The target is a STAS domain-containing protein from an unclassified member of the Bdellovibrionales. The binding site centers on strands carrying Thr8, Phe10, Ala12, Glu13, Lys14, Ile17 and Val19, with helical Leu110 and Leu114 and loop residues Arg54 and Asp55 alongside.

Target sequence: MNDSEKLTYFIAEKNNIVVISLIGPLLRGNAHVLEACMDEISRRHVRFVIVNFRDVPNTMDRTVIPALARLQRLIRSKPAVLRMSSIHPELRRTLETQGILRPEELANNLSDALKSLVVDANAA

The binder is a nanobody, numbered sequentially along its chain rather than by an antibody scheme.

Starting design: QVQLVESGGGLVQAEGSLRLSCLVSGDIFSLALLGWYRQAPGKQREFVARITDKDKIEYADSVRGRFTISKDNSKKTLYLQMGSLQPEDTAVYYCRLLFFDAYWGQGTQVTVSS

Modelled complex:
């Protein structure tokens, strides 16, 4: 899939699980889109949130990192269990270098993320 | 299970028009992000248009003003009205539904002759 110059998000909710799909590149001019996403998610009462990077290309502007970190903190503070799924390898390396990834929150794909939440819910 | 079936493709002369349809099975049609993508031979699949569950619409710059996306929730059908078609619009057009995960149709061929 060729990269779009625009970023958008889509929030789907079912059975106390929210999936935030990010669509497009994480570039300097797009940080306000993550802030809009944070505003929308802040009004929802959910226990499980997956941020799905399936449609986020490998390219990233590091100035977007603070907004992404704020989204992570907002989700954890609800409180909610956070997973980050389908991060392309180059983007993952960039995020790892910035120290904002937690290994226990990573999943290779959406299916693995969902399975990990079911196991957590049952353990409670 | 969600299934998507495209129709309406075919051969058309330049400056012509076509209307694509995508019939969707399943209960999540009205809740999903719906879109059209296309893939020309030897090229990567590219975004064409999308419409949200709140009816917010986005177009790729290359089709803005010539294509119109719409949907009918009662018929569970997504549409793409294509006007002022040019040879560079020749591609397989795919319907996409996004909720938790993404689902794709099989594609329908659009061929624009000069």
């Amino acid at each position: 899939m060729n990269d779009s110059e625009k970023l958008t998000y889509f929030i789907a909710e079912k059975n106390n699980i929210v999936v935030i799909s990010l669509i497009g590149p994480l570039l300097r001019g797009n940080a306000h889109v993550l802030e809009a996403c944070m505003d929308e998610i802040s009004r929802r009462h959910v226990r499980f949130v997956i941020v799905n990077f399936r449609d986020v290309p490998n390219t990233m502007d590091r100035t977007v990192i603070p907004a992404l970190a704020r989204l992570q903190r907002l989700i954890r503070s609800k409180p909610a269990v956070l997973r980050m799924s389908s991060i392309h390898p180059e983007l993952r390396r960039t995020l790892e270098t910035q120290g904002i990834l937690r290994p226990e929150e990573l999943a290779n794909n959406l299916s693995d993320a969902l399975k990990s939440l079911v196991v957590d819910a049952n353990a409670a | 299970q969600v299934q998507l079936v495209e129709s309406g493709g075919g051969l058309v002369q330049a400056e012509g028009s076509l209307r694509l349809s995508c019939l969707v099975s399943g209960d999540i049609f009205s809740l999903a992000l719906l879109g059209w993508y296309r893939q020309a031979p030897g090229k990567q699949r590219e975004f064409v248009a999308r419409i949200t569950d709140k009816d917010k619409i986005e177009y790729a710059d290359s089709v803005r003003g010539r294509f119109t996306i719409s949907k009918d929730n009662s018929k569970k059908t997504l549409y793409l009205q294509m006007g002022s078609l040019q040879p560079e619009d020749t591609a397989v057009y795919y319907c996409r539904l996004l909720f938790f995960d993404a689902y794709w149709g099989q594609g329908t061929q659009v061929t624009v002759s000069s």

Every structure and outcome here is computed, and none comes from an experiment. Each mutant is built on the best design so far and compared with it, and edits always refer to the binder.

What happens with p.Phe100Met, in CDR3?

Result: The ranking hardly moves, so the starting design stays. Phe100 packs against the target's Ala12, Glu13, Lys14, Ile17, Val19 and Leu114. Methionine loses Glu13 and Leu114, and the binder's Phe99 lets go of Lys14. A flexible, nonpolar side chain apparently covers enough of this patch.

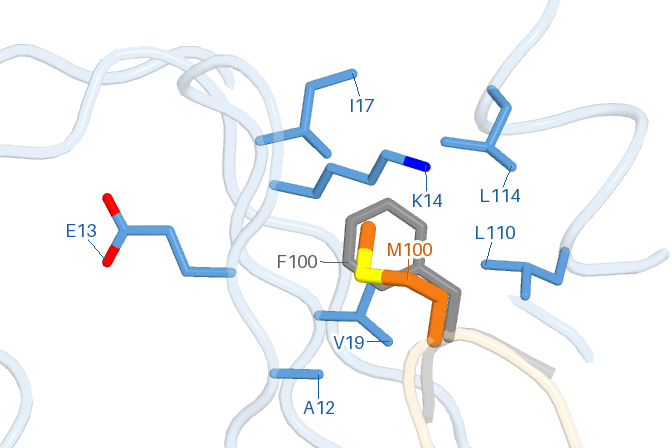
The p.Phe100Met edit near target Ala12, Ile17 and Val19, with the old side chain gray, the new one orange and target residues blue. Dashes in these pictures mark polar contacts in a single prediction; the text counts only contacts that most of the models share.

How does p.Arg50Leu, in CDR2, fare?

Result: It ranks far worse. Arg50 only grazes the target's Thr8 and Ile23, yet leucine leaves the binder without a reliable pose. Such light contacts do not explain so large a drop.

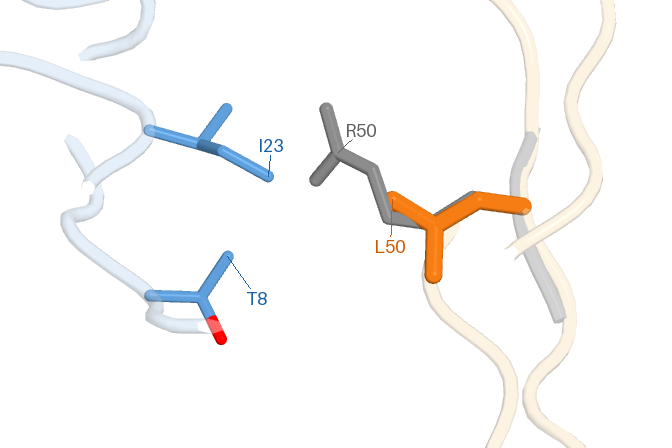
The p.Arg50Leu edit, overlaid on the earlier pose, beside target Thr8 and Ile23.

And the smaller substitution p.Arg50Val?

Result: The calculation strongly disfavors it, again finding no convincing pose. Both nonpolar replacements suggest that arginine's reach or charge matters beside the target's Thr8 and Ile23.

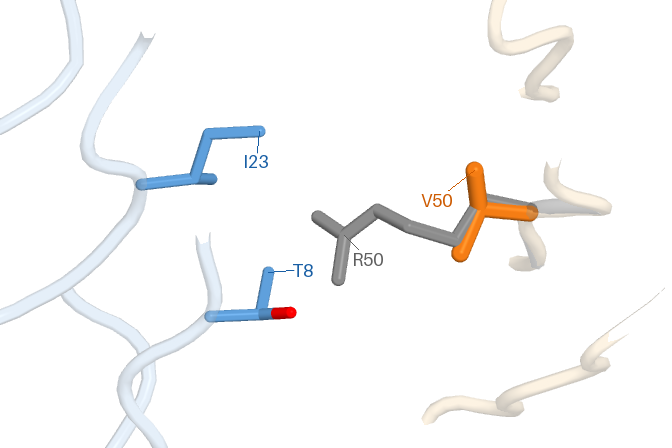
The p.Arg50Val edit, overlaid on the earlier pose, with target Thr8 and Ile23.

What does the CDR3 pair p.Arg96Gln/p.Phe100Leu do?

Result: It is predicted to diminish binding greatly, and the binder's placement becomes uncertain. Glutamine removes the charge behind Arg96's salt bridge to target Asp55, while leucine offers the Ala12 patch less surface than phenylalanine. Either or both could be responsible.

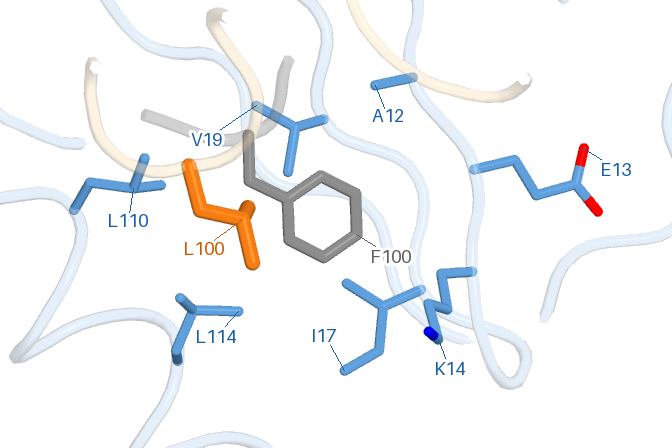
The p.Phe100Leu edit among target Ala12, Ile17, Val19 and Leu114.

How about p.Leu31Met/p.Leu98Ser?

Result: This mutant ranks much lower and has no dependable pose. Leu31 in CDR1 merely brushes the target's Phe10, whereas Leu98 in CDR3 packs against it. Losing that nonpolar contact to a small, polar serine is a plausible cause, though neither edit is tested alone.

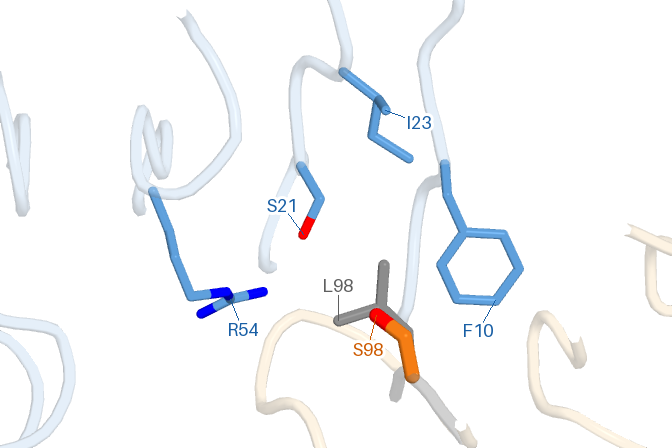
The p.Leu98Ser edit, overlaid on the earlier pose, near target Phe10, Ser21, Ile23 and Arg54.

Where does p.Ala32Ile/p.Asp53Tyr land?

Result: It is computed to be highly unfavorable. Ala32 in CDR1 and Asp53 in CDR2 both skim the target's Phe10, and with two larger side chains no credible pose emerges. Crowding is possible, but the pair cannot show where.

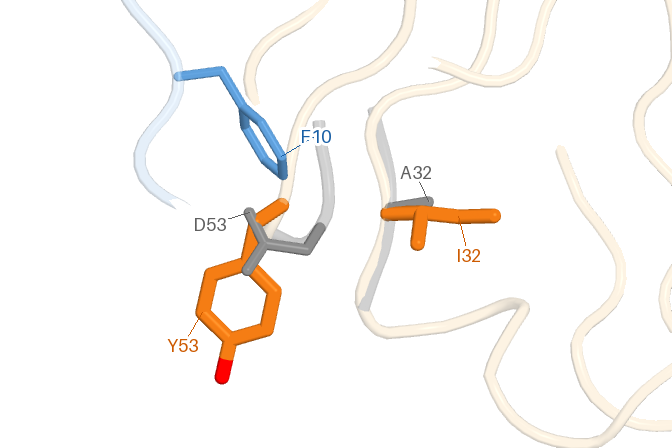
The p.Ala32Ile/p.Asp53Tyr edits, overlaid on the earlier pose, around target Phe10.

What about p.Ala32Ser on its own?

Result: The calculation favors it, making this the best design so far. Serine adds a hydroxyl while staying small, and touches the target's Phe10 as lightly as alanine does. No new contact accounts for the gain.

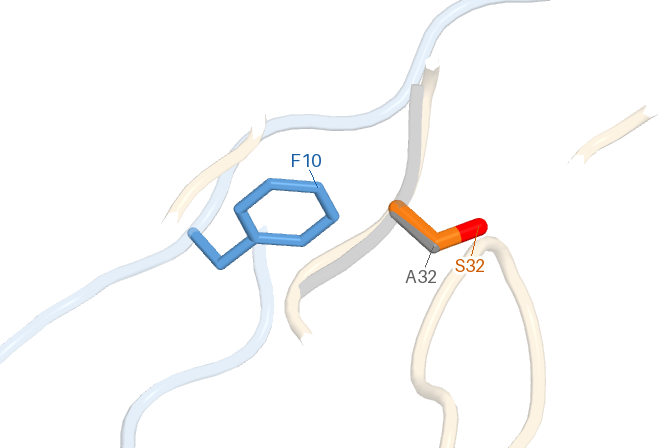
The p.Ala32Ser edit next to target Phe10.

With Ser32 in place, what does p.Leu31Arg/p.Ala102Ser bring?

Result: It ranks higher, and both edits are carried forward. Position 31 still only brushes the target's Phe10, and position 102 in CDR3 only brushes its Arg54. Polar side chains may suit these fringe positions, but the contacts neither explain the gain nor assign it to one edit.

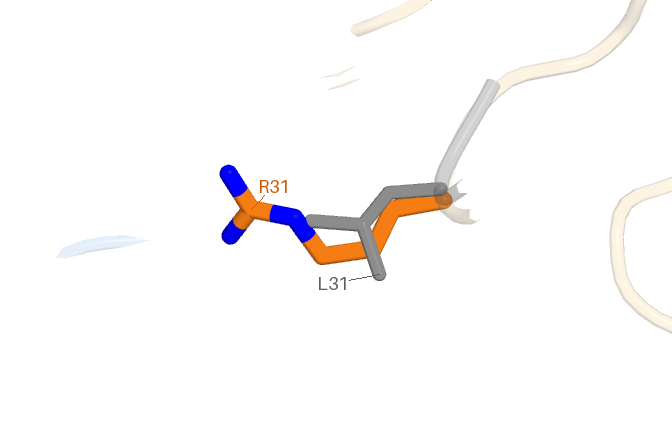
The p.Leu31Arg edit, with no target residue near enough to draw.

How does p.Glu58Gln/p.Asp101Trp compare?

Result: It ranks about level and is not kept. In CDR2, Gln58 retains a faint contact with target Thr8 but loses the one with Lys6. In CDR3, Trp101 gives up the salt bridge to target Arg54 and packs on Leu114 as well as Leu110. Extra nonpolar contact may offset the lost charge pair.

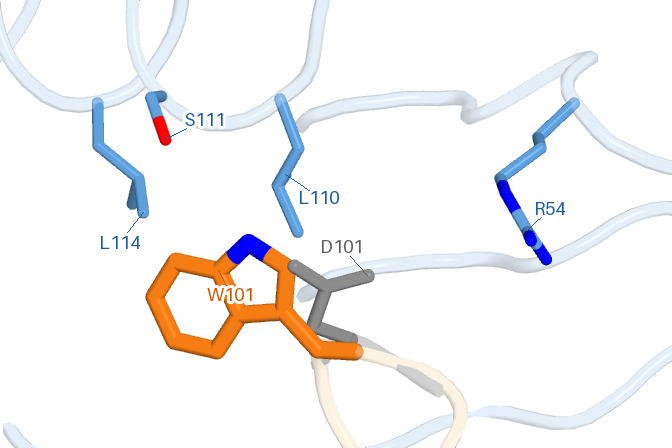
The p.Asp101Trp edit near target Arg54, Leu110 and Leu114.

What comes of p.Phe100Tyr?

Result: The mutant ranks worse. Tyrosine keeps most of phenylalanine's packing and hydrogen-bonds to the target backbone at Lys14 and Ile17. Since methionine is tolerated, the patch may prefer nonpolar side chains, with the new bonds failing to repay the cost of taking a hydroxyl out of water.

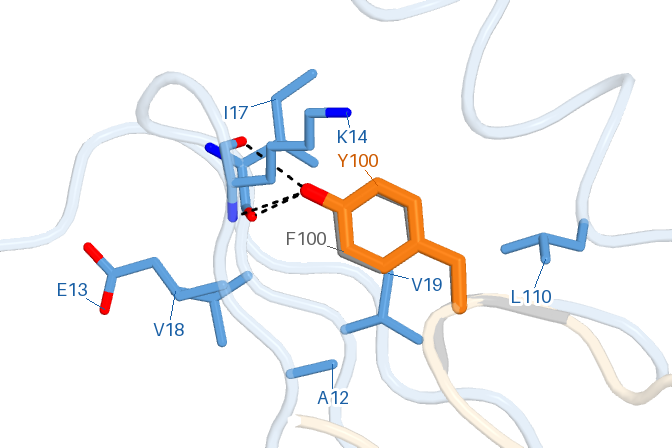
The p.Phe100Tyr edit beside target Ala12, Lys14, Ile17 and Val19.

What is the effect of p.Asp101Leu/p.Ser102Asn?

Result: It is disfavored by the calculation. Leu101 still packs on target Leu110, but loses the Arg54 salt bridge without reaching Leu114 as tryptophan does, which may be the cost. Asn102 gains a hydrogen bond to target Asp55, and the binder's Tyr37, Phe47 and Arg50 engage target Glu5, yet the pair still falls short.

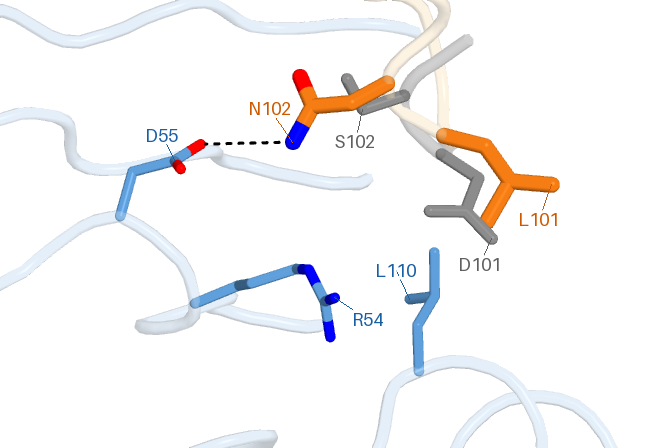
The p.Asp101Leu/p.Ser102Asn edits with target Arg54, Asp55 and Leu110.

How does p.Ser32Lys perform?

Result: It is predicted to diminish binding. Like serine, lysine just grazes the target's Phe10, while the binder's Phe47 and Arg50 pick up target Glu5. The contacts give no clear cause, though this and the earlier isoleucine pair hint that position 32 prefers something small.

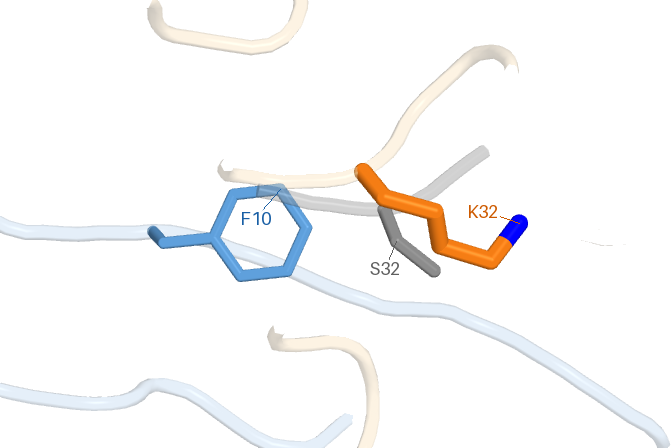
The p.Ser32Lys edit beside target Phe10.

What follows from p.Lys54Asp/p.Phe99Tyr?

Result: The pair ranks lower. Replacing Lys54 in CDR2 removes a positive charge near the target's Arg44, but aspartate finds no lasting partner. In CDR3, Tyr99 keeps target Ala12 and trades packing on Lys14 for a hydrogen bond to the Glu13 backbone. That lost packing may matter, although the two effects cannot be separated.

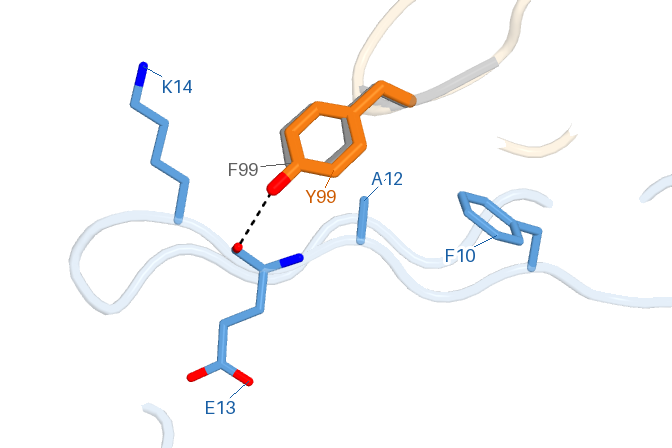
The p.Phe99Tyr edit near target Ala12, Glu13 and Lys14.

And p.Phe99Leu by itself?

Result: It is computed to be unfavorable. Leucine packs on target Phe10 and Ala12 instead of Ala12 and Lys14. The binder's Phe100 also loses Ile17 and Leu114, and its Asp101 loses Leu110, while contacts with target Glu5 reappear. The Phe99 ring seems to help seat its CDR3 neighbors.

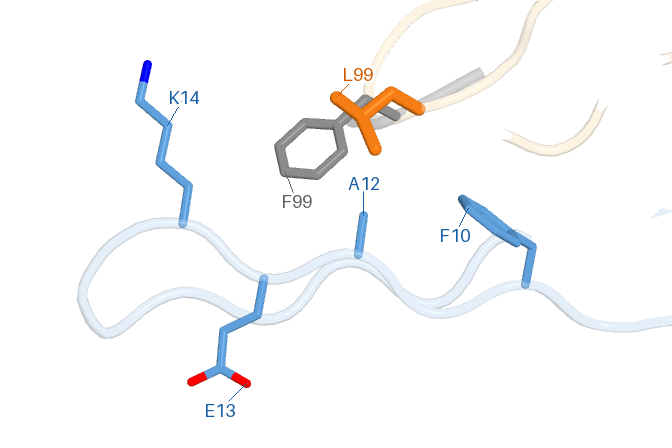
The p.Phe99Leu edit with target Phe10, Ala12 and Lys14.

What happens when the edits are p.Leu33Asp/p.Phe99Leu?

Result: The mutant ranks far lower and yields no trustworthy pose. Leu33 in CDR1 normally packs on the target's Phe10. Since p.Phe99Leu alone costs less, the further drop points to Asp33, probably because a negative charge sits poorly against that nonpolar ring.

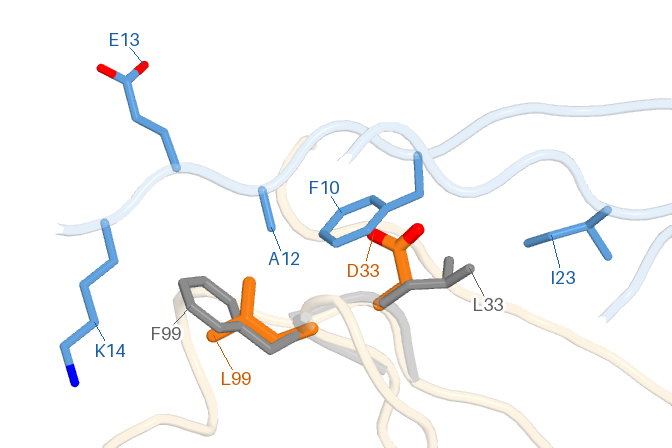
The p.Leu33Asp/p.Phe99Leu edits, overlaid on the earlier pose, near target Phe10, Ala12 and Ile23.

How is p.Asp53Glu/p.Phe99Asp judged?

Result: The calculation disfavors it. Glu53 skims target Phe10 much as aspartate does. Asp99 swaps firm packing for glancing contact with target Phe10 and Ala12, and the binder's Phe100 loses Leu114. Target Glu5 is engaged again, but the missing ring at 99 is the likelier explanation.

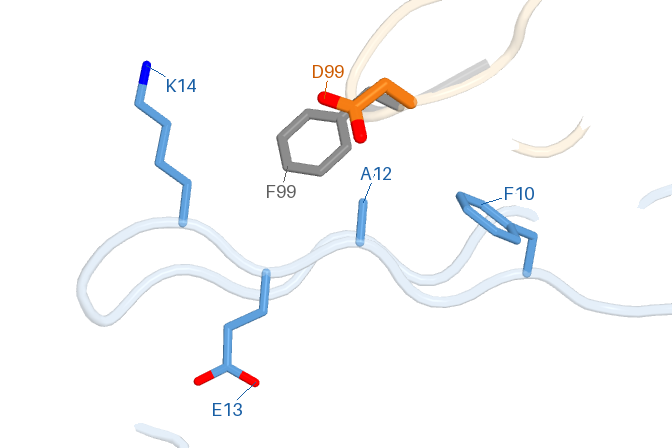
The p.Phe99Asp edit beside target Phe10, Ala12 and Lys14.

What does the reversion p.Ser32Ala do?

Result: The ranking is essentially unchanged, and Ser32 stays. Both residues lightly touch the target's Phe10. With Arg31 and Ser102 present, serine's earlier advantage is no longer evident, so small size may count more than the hydroxyl.

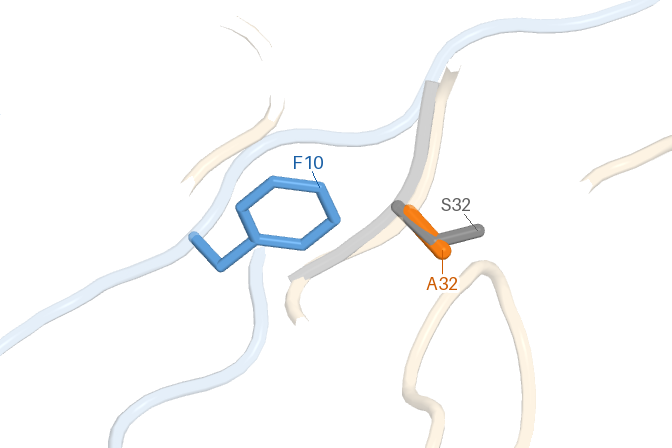
The p.Ser32Ala edit near target Phe10.

Where does p.Asp53Tyr/p.Arg96Tyr rank?

Result: It ranks worse. Tyr53 now packs on target Phe10 and hydrogen-bonds to Glu40 and Arg44, so tyrosine can fit here. Tyr96 removes a like charge near target Arg54 but forfeits the Asp55 salt bridge, making only faint contact with either. That loss may outweigh the gains, though neither edit is isolated.

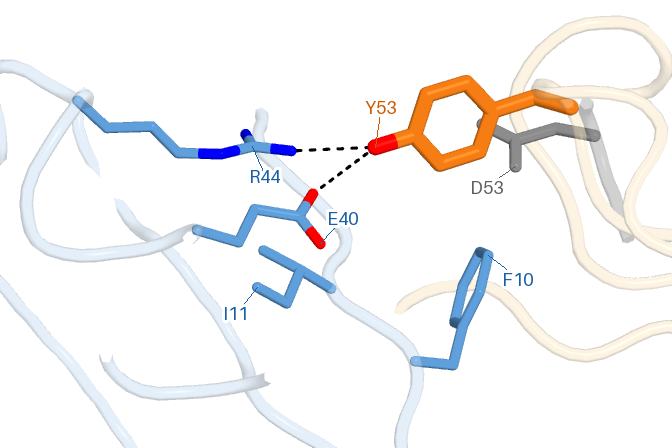
The p.Asp53Tyr edit with target Phe10, Glu40 and Arg44.

What about p.Leu33Ser?

Result: The calculation finds little difference, and Leu33 is retained. Serine still packs against the target's Phe10. The trouble with aspartate therefore seems to be its charge more than the loss of leucine's bulk.

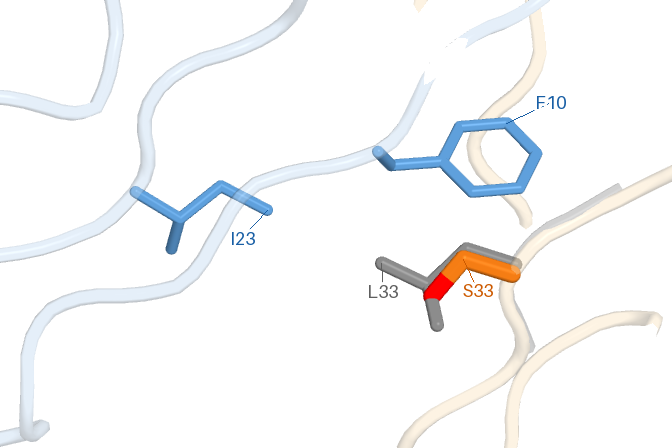
The p.Leu33Ser edit beside target Phe10 and Ile23.

The best design overall carries p.Leu31Arg/p.Ala32Ser/p.Ala102Ser. It ranks far better than the start and has a confidently predicted interface, although all three edits lie at its margins.

Final design: QVQLVESGGGLVQAEGSLRLSCLVSGDIFSRSLLGWYRQAPGKQREFVARITDKDKIEYADSVRGRFTISKDNSKKTLYLQMGSLQPEDTAVYYCRLLFFDSYWGQGTQVTVSS

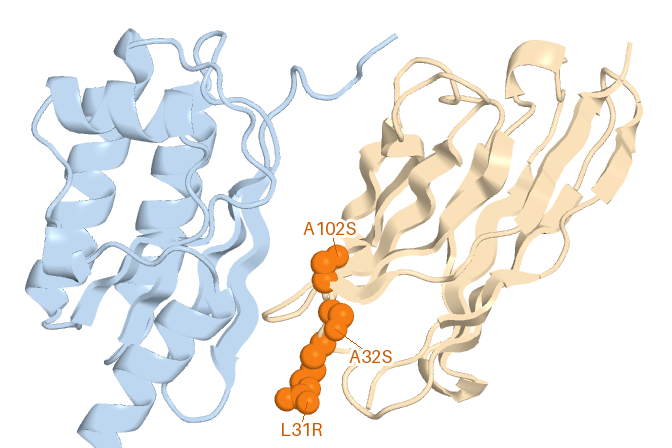
The final complex, with the target pale blue, the binder pale orange and side chains that differ from the start as orange spheres.

So what does this target want from a binder? The predictions favor a nonpolar CDR3 core: Leu98 against target Phe10, Phe99 against Ala12 and Lys14, and Phe100 on the patch around Ile17, Val19 and Leu114. Methionine is tolerated at 100, but every mutant that replaces Phe99 ranks lower.

Around that core, they favor keeping the binder's Arg50 near target Thr8, and its Arg96 paired with Asp55, though the evidence for Arg96 comes only from double edits. Asp101 pairs with target Arg54, with tryptophan a possible alternative. Position 32 does best with serine or alanine, position 33 accepts leucine or serine, and Arg31 and Ser102 are favored as a pair.

The predictions argue against leucine or valine at 50, lysine at 32, aspartate at 33 and tyrosine at 100. Extra polar contacts are no guarantee either: mutants that add hydrogen bonds to the target backbone, or reach its Glu5, all rank lower.